# Designing a minibinder around a lysine of a DUF3861 protein

Let's begin with a lysine. It sits on a helix of our target, a DUF3861 domain-containing protein from Acidobacteriaceae, and both contacting helices of our 86-residue minibinder reach for it. Every structure here is computed, and every effect comes from a model's rating of the predicted interface, not from measurement.

Here is the target: MPLFRITVEPLPAASSALPEDASALVFDVDNHDDIIAIARRMNGRFDLDEPTSQAFAIGLKLFGEVILKNRQREPFSLIRPAMADFMKAVKGQHTSDSSAQ

And here is the starting binder: GAKAILKRVNDLSDEAWEVLGAVDKDLPDDEAIQNQMMEAYAGLDGFVFQSDPKDPDFEKKGERLVAAYRQALADYQKAKAEKEAQ

In silico complex, binder last:
Amino acid sequence: MPLFRITVEPLPAASSALPEDASALVFDVDNHDDIIAIARRMNGRFDLDEPTSQAFAIGLKLFGEVILKNRQREPFSLIRPAMADFMKAVKGQHTSDSSAQ
Amino acid sequence: GAKAILKRVNDLSDEAWEVLGAVDKDLPDDEAIQNQMMEAYAGLDGFVFQSDPKDPDFEKKGERLVAAYRQALADYQKAKAEKEAQ
């Protein structure tokens, strides 16, 4: 399985600077998918700009892996039916095959 | 064609999600069987997100994933049946 390093680095706001001792959150994950390749393929989907598309795609794959691996226990089991419906909508097959154009 | 394969892969990814979500008593205890099914789901799901219909191997890749899922499901059903017979 491919390994990835996820880094969340705080950035200064337009009207303020970060303290010099601000630190990143860094952690390593494995995933069944190449999550970088997926983010690139999903870019611009749903009329989202590039940073939002990448955040959505990465968030979706990381969250989805957790739900898949913990599918039998609360609270993760609570989202399974809604997650199924959401994934159908995201993958676009039902939108492109429906009469809603 | 490419659209038919994509629809089949997508439909099977939805089915695989439901199979993996079944209550514990209906799933085999065998970790290798469950991992095979999770990997088959991930392959189907990933194909929908990242595949390129202009890839000359698009249909072959989709068909290979369908075959892998069908094998994983057959292994799962056999393990479940053998457990119930004991």
């Amino acid at each position: 399985m491919p390994l990835f390093r996820i880094t969340v680095e705080p950035l200064p706001a337009a009207s303020s600077a970060l303290p010099e001792d601000a630190s990143a959150l860094v952690f390593d994950v494995d995933n069944h998918d190449d999550i970088i390749a997926i983010a690139r393929r999903m870019n611009g989907r749903f009329d989202l700009d590039e940073p939002t598309s990448q955040a959505f795609a990465i968030g979706l794959k990381l969250f989805g892996e957790v739900i898949l691996k913990n599918r039998q226990r609360e609270p993760f089991s609570l989202i399974r039916p809604a997650m199924a419906d959401f994934m159908k909508a995201v993958k676009g097959q039902h939108t492109s095959d429906s009469s809603a154009q | 064609g490419a659209k038919a394969i994509l629809k089949r892969v997508n439909d099977l990814s939805d089915e695989a999600w439901e199979v993996l979500g079944a209550v514990d008593k209906d799933l085999p205890d065998d970790e290798a069987i469950q991992n095979q099914m999770m990997e088959a789901y991930a392959g189907l799901d990933g194909f929908v997100f990242q595949s390129d219909p202009k890839d000359p191997d698009f249909e072959k890749k989709g068909e290979r994933l369908v075959a892998a899922y069908r094998q994983a499901l057959a292994d799962y059903q056999k393990a479940k049946a053998e457990k119930e017979a004991q």

That lysine is the target's K91. The binder's first helix meets it with S13 and D14, and the second with D45, V48 and F49. Nearby, the binder's W17 and F49 lie against mostly hydrophobic patches. Each trial mutates the working design, our best so far, and is compared with it.

## The rim and the L68 patch

Trial 1 makes two mutations, K to L at position 7 and E to T at position 39, and predicted binding is essentially unchanged. On the first helix, K7 has no steady partner, and leucine only grazes the target's T95. On the second, E39 rests against the target's H32, which threonine hardly reaches. That loosening seems tolerable, and the working design stays as it is.

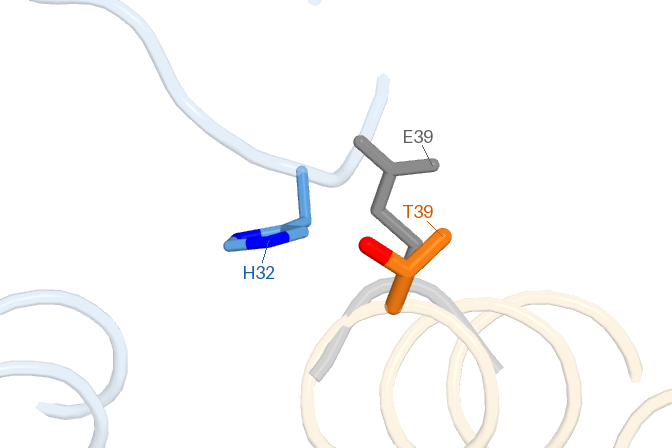
E to T at position 39 beside H32, with the old side chain gray, the new one orange and the target's residues blue. Only one of the repeated predictions is pictured each time, with dashes for its possible hydrogen bonds; a bond that most other predictions lack is treated as absent in the text.

In trial 2, Y to Q at position 41 reduces predicted binding. The tyrosine, on the second helix, lies against the target's L68, while glutamine makes only glancing contact. A broad ring probably covers that leucine better than a flexible polar chain does. We keep the tyrosine.

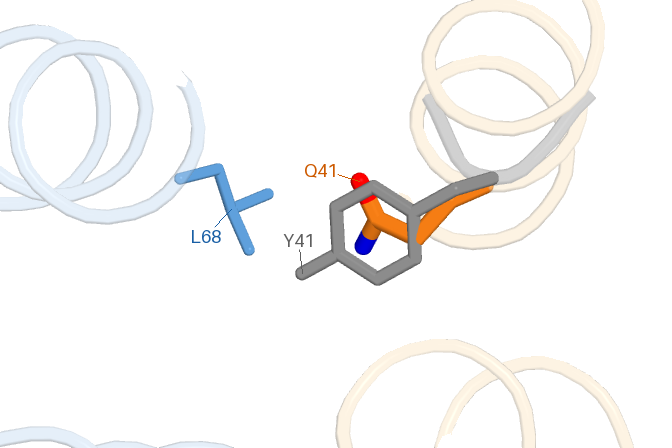
Y to Q at position 41, with the target's L68.

Trial 3 pairs N to S at position 10 with S to G at position 51. Predicted binding stays about level. Either residue at position 10 only brushes the target's K91. Position 51, in a loop, hydrogen-bonds to the target's R41 through its backbone, which glycine does too. Neither mutation is carried forward.

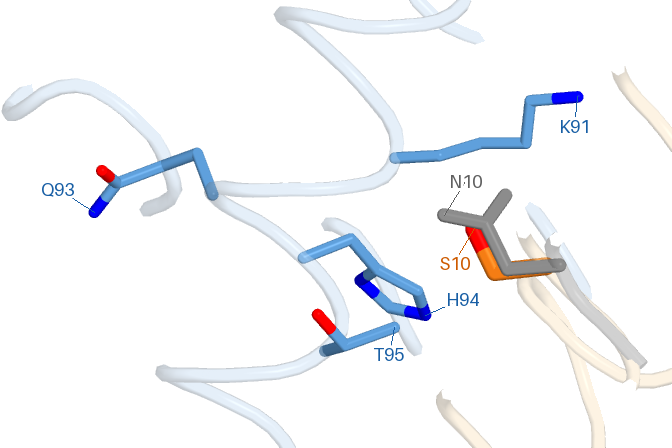
N to S at position 10, with the target's K91, Q93, H94 and T95.

## Facing R71 and D33

For trial 4 we have L to F at position 20, and predicted binding improves. The leucine, on the first helix, touches the target's R71 and makes backbone hydrogen bonds to R71 and Q72. Phenylalanine gives up those bonds but lies against both L68 and R71, and the binder's D24 gains a salt bridge to R71. The wider nonpolar contact or the new charge pair may explain the gain. F20 enters the working design.

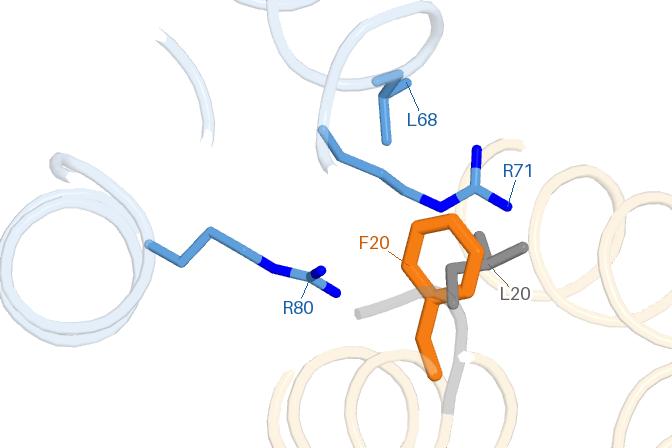
L to F at position 20, with the target's L68, R71 and R80.

Trial 5, G to Y at position 46, reduces predicted binding sharply. This glycine on the second helix just skims the target's D33. With tyrosine, the model cannot place the binder reliably, so we have no new contacts to read. Perhaps there is no room for a ring. The glycine stays.

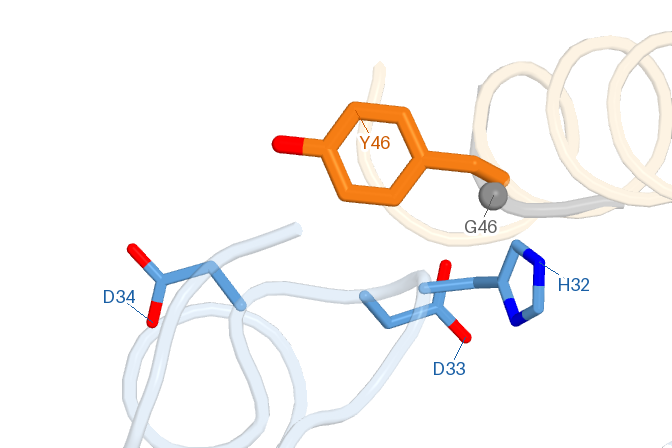
G to Y at position 46, with the target's H32, D33 and D34.

Trial 6 takes F to R at position 20. Here predicted binding falls steeply, again without a trustworthy arrangement of the complex. The phenylalanine lies against the target's L68 and R71, so arginine would plausibly bring positive charge next to positive charge while covering the leucine poorly. We keep F20.

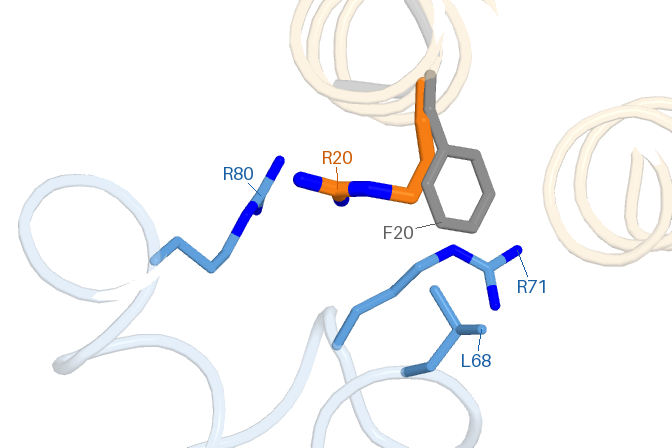
F to R at position 20, with the target's L68, R71 and R80.

## The end of the second helix

With Q to E at position 50, trial 7 leaves predicted binding much the same. The glutamine touches the target's D33 and I38 and hydrogen-bonds to the backbone of D34. Glutamate keeps that bond and the I38 contact, and adds a backbone bond to the target's R41, but puts negative charge near both aspartates. These effects may cancel, and Q50 remains.

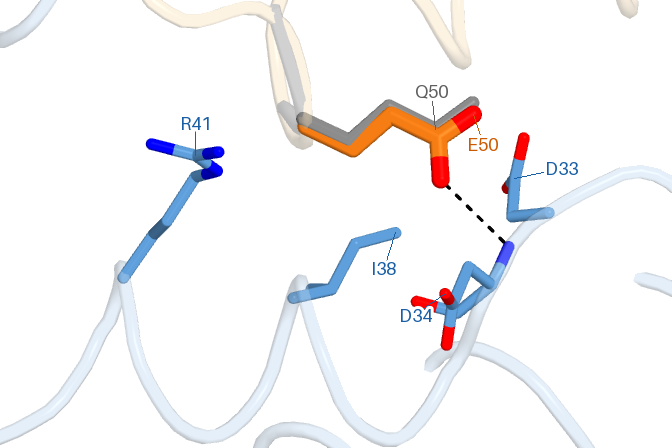
Q to E at position 50, with the target's D33, D34, I38 and R41.

Trial 8 combines L to Y at position 6 with Q to M at position 50, and predicted binding is reduced. On the first helix, L6 sits against the target's T95, whereas tyrosine only brushes K91, H94 and T95. Methionine meets the target's A37 and I38 but loses the bond to D34. Either mutation could be responsible, and both are dropped.

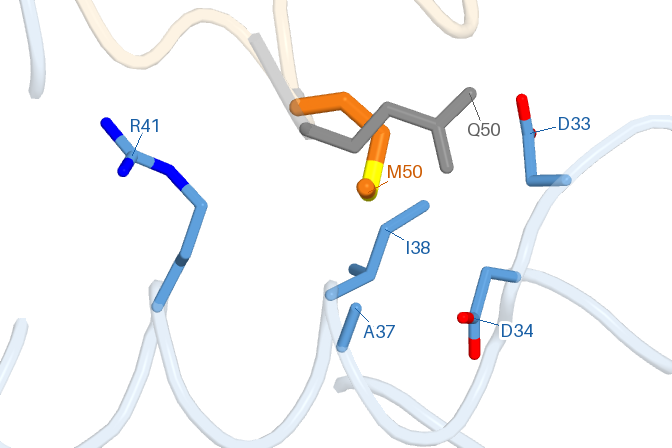
Q to M at position 50, with the target's D33, D34, A37, I38 and R41.

Trial 9 brings V to E at position 48 and Q to K at position 50. The reduction in predicted binding is large. Now look at the contacts: E48 forms a salt bridge with the target's R45, and K50 with its D33. But the valine's contact with K91 and backbone bond to H94 are gone, and the binder's L6 and N10 leave T95. The charge pairs apparently cannot repay those losses, though we can't separate the two mutations. Neither is kept.

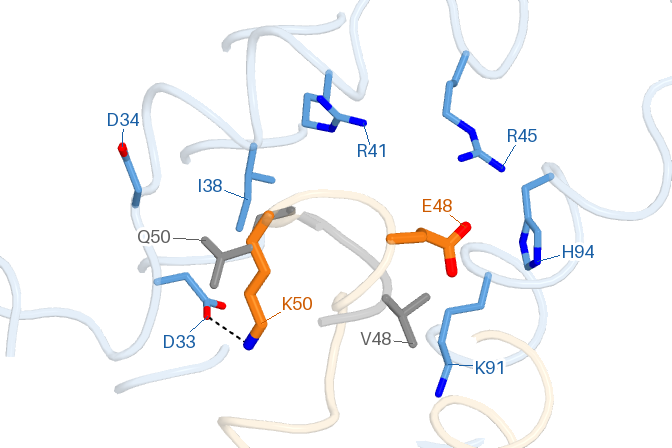
V to E at position 48 and Q to K at position 50, with target residues including D33, R45, K91 and H94.

## Around K91

Trial 10 is D to N at position 45, which improves predicted binding. The aspartate, on the second helix, forms salt bridges with the target's K61 and K91, but also sits close to its negative D33. Asparagine, similar in shape but neutral, hydrogen-bonds to K91. Relieving the repulsion is probably worth more than the salt bridges. N45 joins the working design.

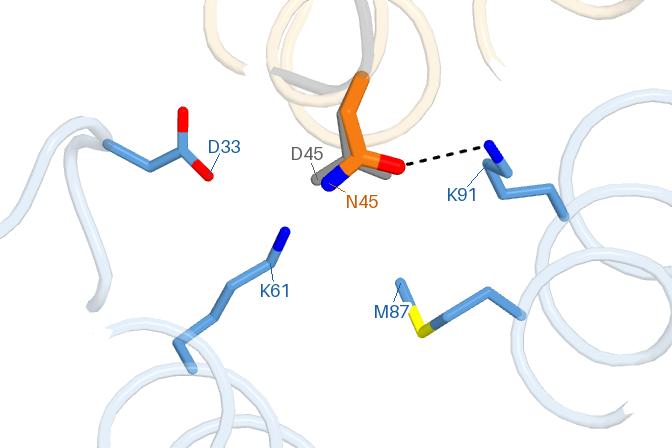
D to N at position 45, with the target's D33, K61, M87 and K91.

In trial 11, D to N at position 14 comes with F to L at position 20, and predicted binding is improved. Position 14, on the first helix, stays against the target's K88 and trades its salt bridge to K91 for a hydrogen bond. At position 20, the phenylalanine by now touches only R71, as does the restored leucine. These similar contacts don't explain the gain or tell us which mutation supplies it. Both are carried forward.

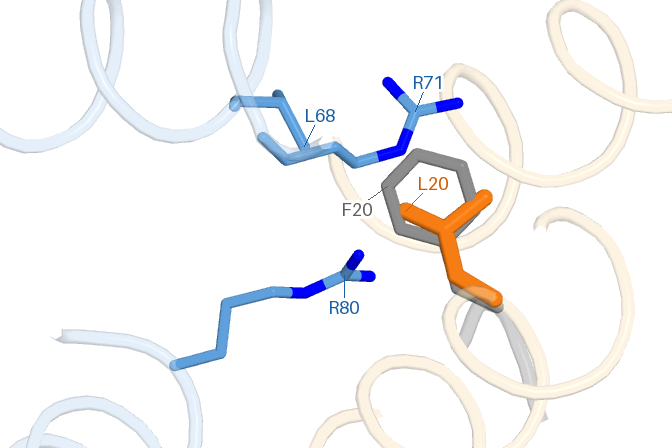
F to L at position 20, with the target's L68, R71 and R80.

Trial 12 tries N to Q at position 10 and N to D at position 14, leaving predicted binding about unchanged. Glutamine keeps the hydrogen bond that N10 now makes to the target's T95, and also reaches K91. Aspartate restores the salt bridge to K91, while the binder's V48 loses its backbone bond to H94. So we should be wary of calling a neutral position 14 essential. The working design keeps both asparagines.

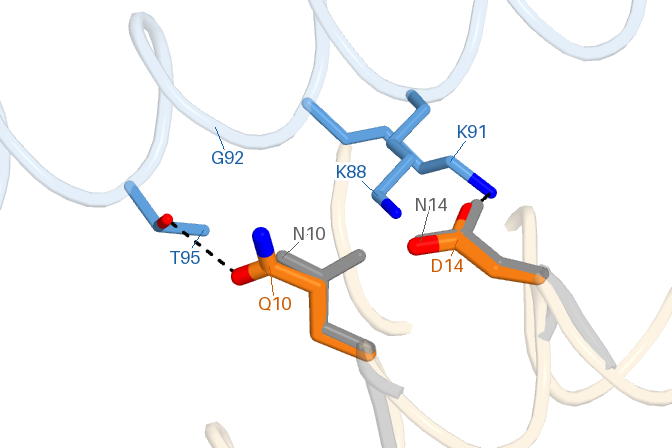
N to Q at position 10 and N to D at position 14, with the target's K88, K91, G92 and T95.

## The M83 patch and the flanks

Trial 13 joins W to Q at position 17 with P to E at position 53. Predicted binding is greatly reduced. The tryptophan, on the first helix, spreads across the target's R80, M83 and A84 and hydrogen-bonds to the R80 backbone. Glutamine retains only A84. In the binder's loop, P53 just grazes the target's R41, and glutamate finds no steady partner. We discard both mutations.

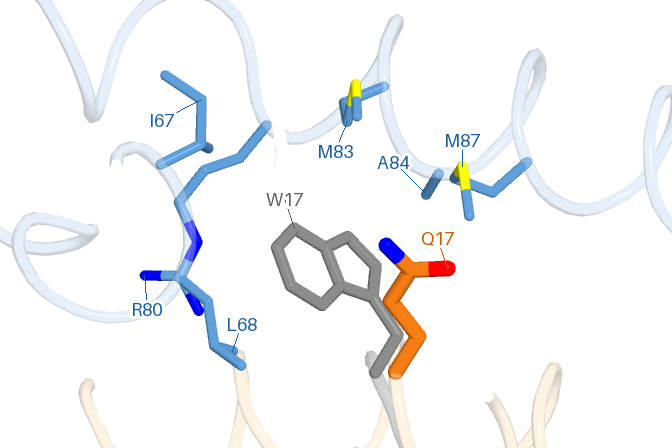
W to Q at position 17, with target residues including R80, M83 and A84.

Trial 14 makes W to Q at position 17 alone, and predicted binding again drops heavily. Glutamine once more touches only the target's A84, and the binder's D24 loses its salt bridge to R71, although new backbone bonds form nearby. Losing the tryptophan is therefore enough by itself, probably because its large ring both covers the surface and donates a hydrogen bond. W17 stays.

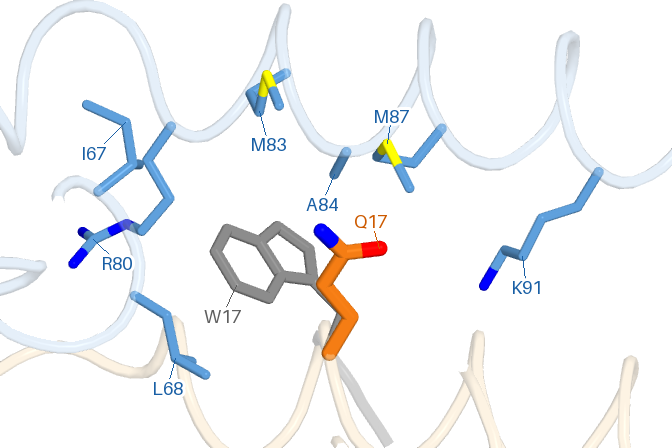
W to Q at position 17, with target residues including R80, M83, A84 and K91.

Next, in trial 15, E to K at position 39 strongly reduces predicted binding. The glutamate now hydrogen-bonds to the target's H32, which lysine scarcely contacts, and the binder's N10 and D24 lose their bonds to T95 and R71. Recall that threonine also loosened the H32 contact without evident cost, in an earlier design and alongside another mutation. The positive charge may therefore be the problem. We keep E39.

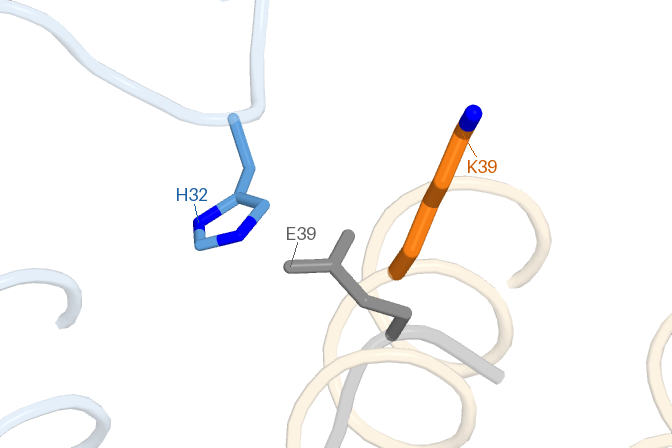
E to K at position 39, with the target's H32.

Trial 16 changes L to D at position 6, and predicted binding is much reduced. Leucine rests on the target's T95, while aspartate hardly meets it, and the binder's D24 loses its contacts with R71 and Q72. A short, charged side chain likely makes a poor partner for the threonine's methyl group. The leucine is retained.

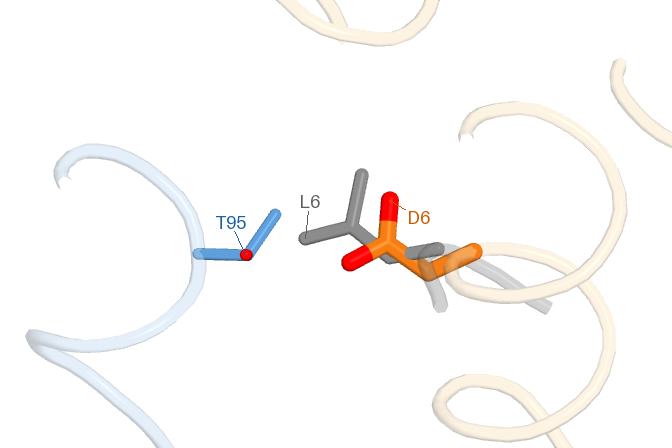
L to D at position 6, with the target's T95.

## The whole interface

The best design overall comes from trial 11: GAKAILKRVNDLSNEAWEVLGAVDKDLPDDEAIQNQMMEAYAGLNGFVFQSDPKDPDFEKKGERLVAAYRQALADYQKAKAEKEAQ

Its predicted binding is greatly improved over the start, and the model is confident in its interface. With position 20 back at leucine, it differs from the start only by D to N at positions 14 and 45.

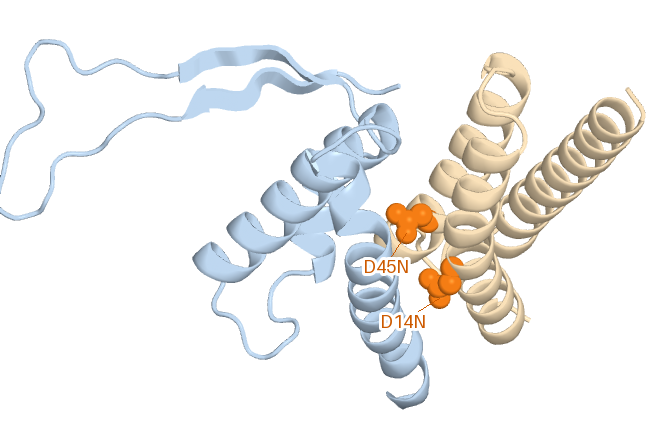
The final complex, with the target pale blue, the binder pale orange and the side chains that differ from the start as orange spheres.

So what does this target want? The predictions favor nonpolar coverage from the binder: W17 over the target's M83 and A84, Y41 on L68, L6 on T95, and leucine or phenylalanine at position 20 beside R71. The binder's F49 also makes broad contact, including I38, M42 and M87, though no trial tests it.

Around the target's K91, they favor hydrogen-bonding partners, most clearly a neutral asparagine at binder position 45, near the target's D33. Position 14 appears to accept asparagine or aspartate, and position 50 glutamine or glutamate. They also favor keeping glycine at position 46 and glutamate at position 39.

Finally, they argue against a bulky ring at position 46, positive charge at 20 or 39, aspartate at 6, and glutamine in place of the aromatics at 17 and 41. New salt bridges, as with the paired mutations at 48 and 50, are no guarantee of better predicted binding.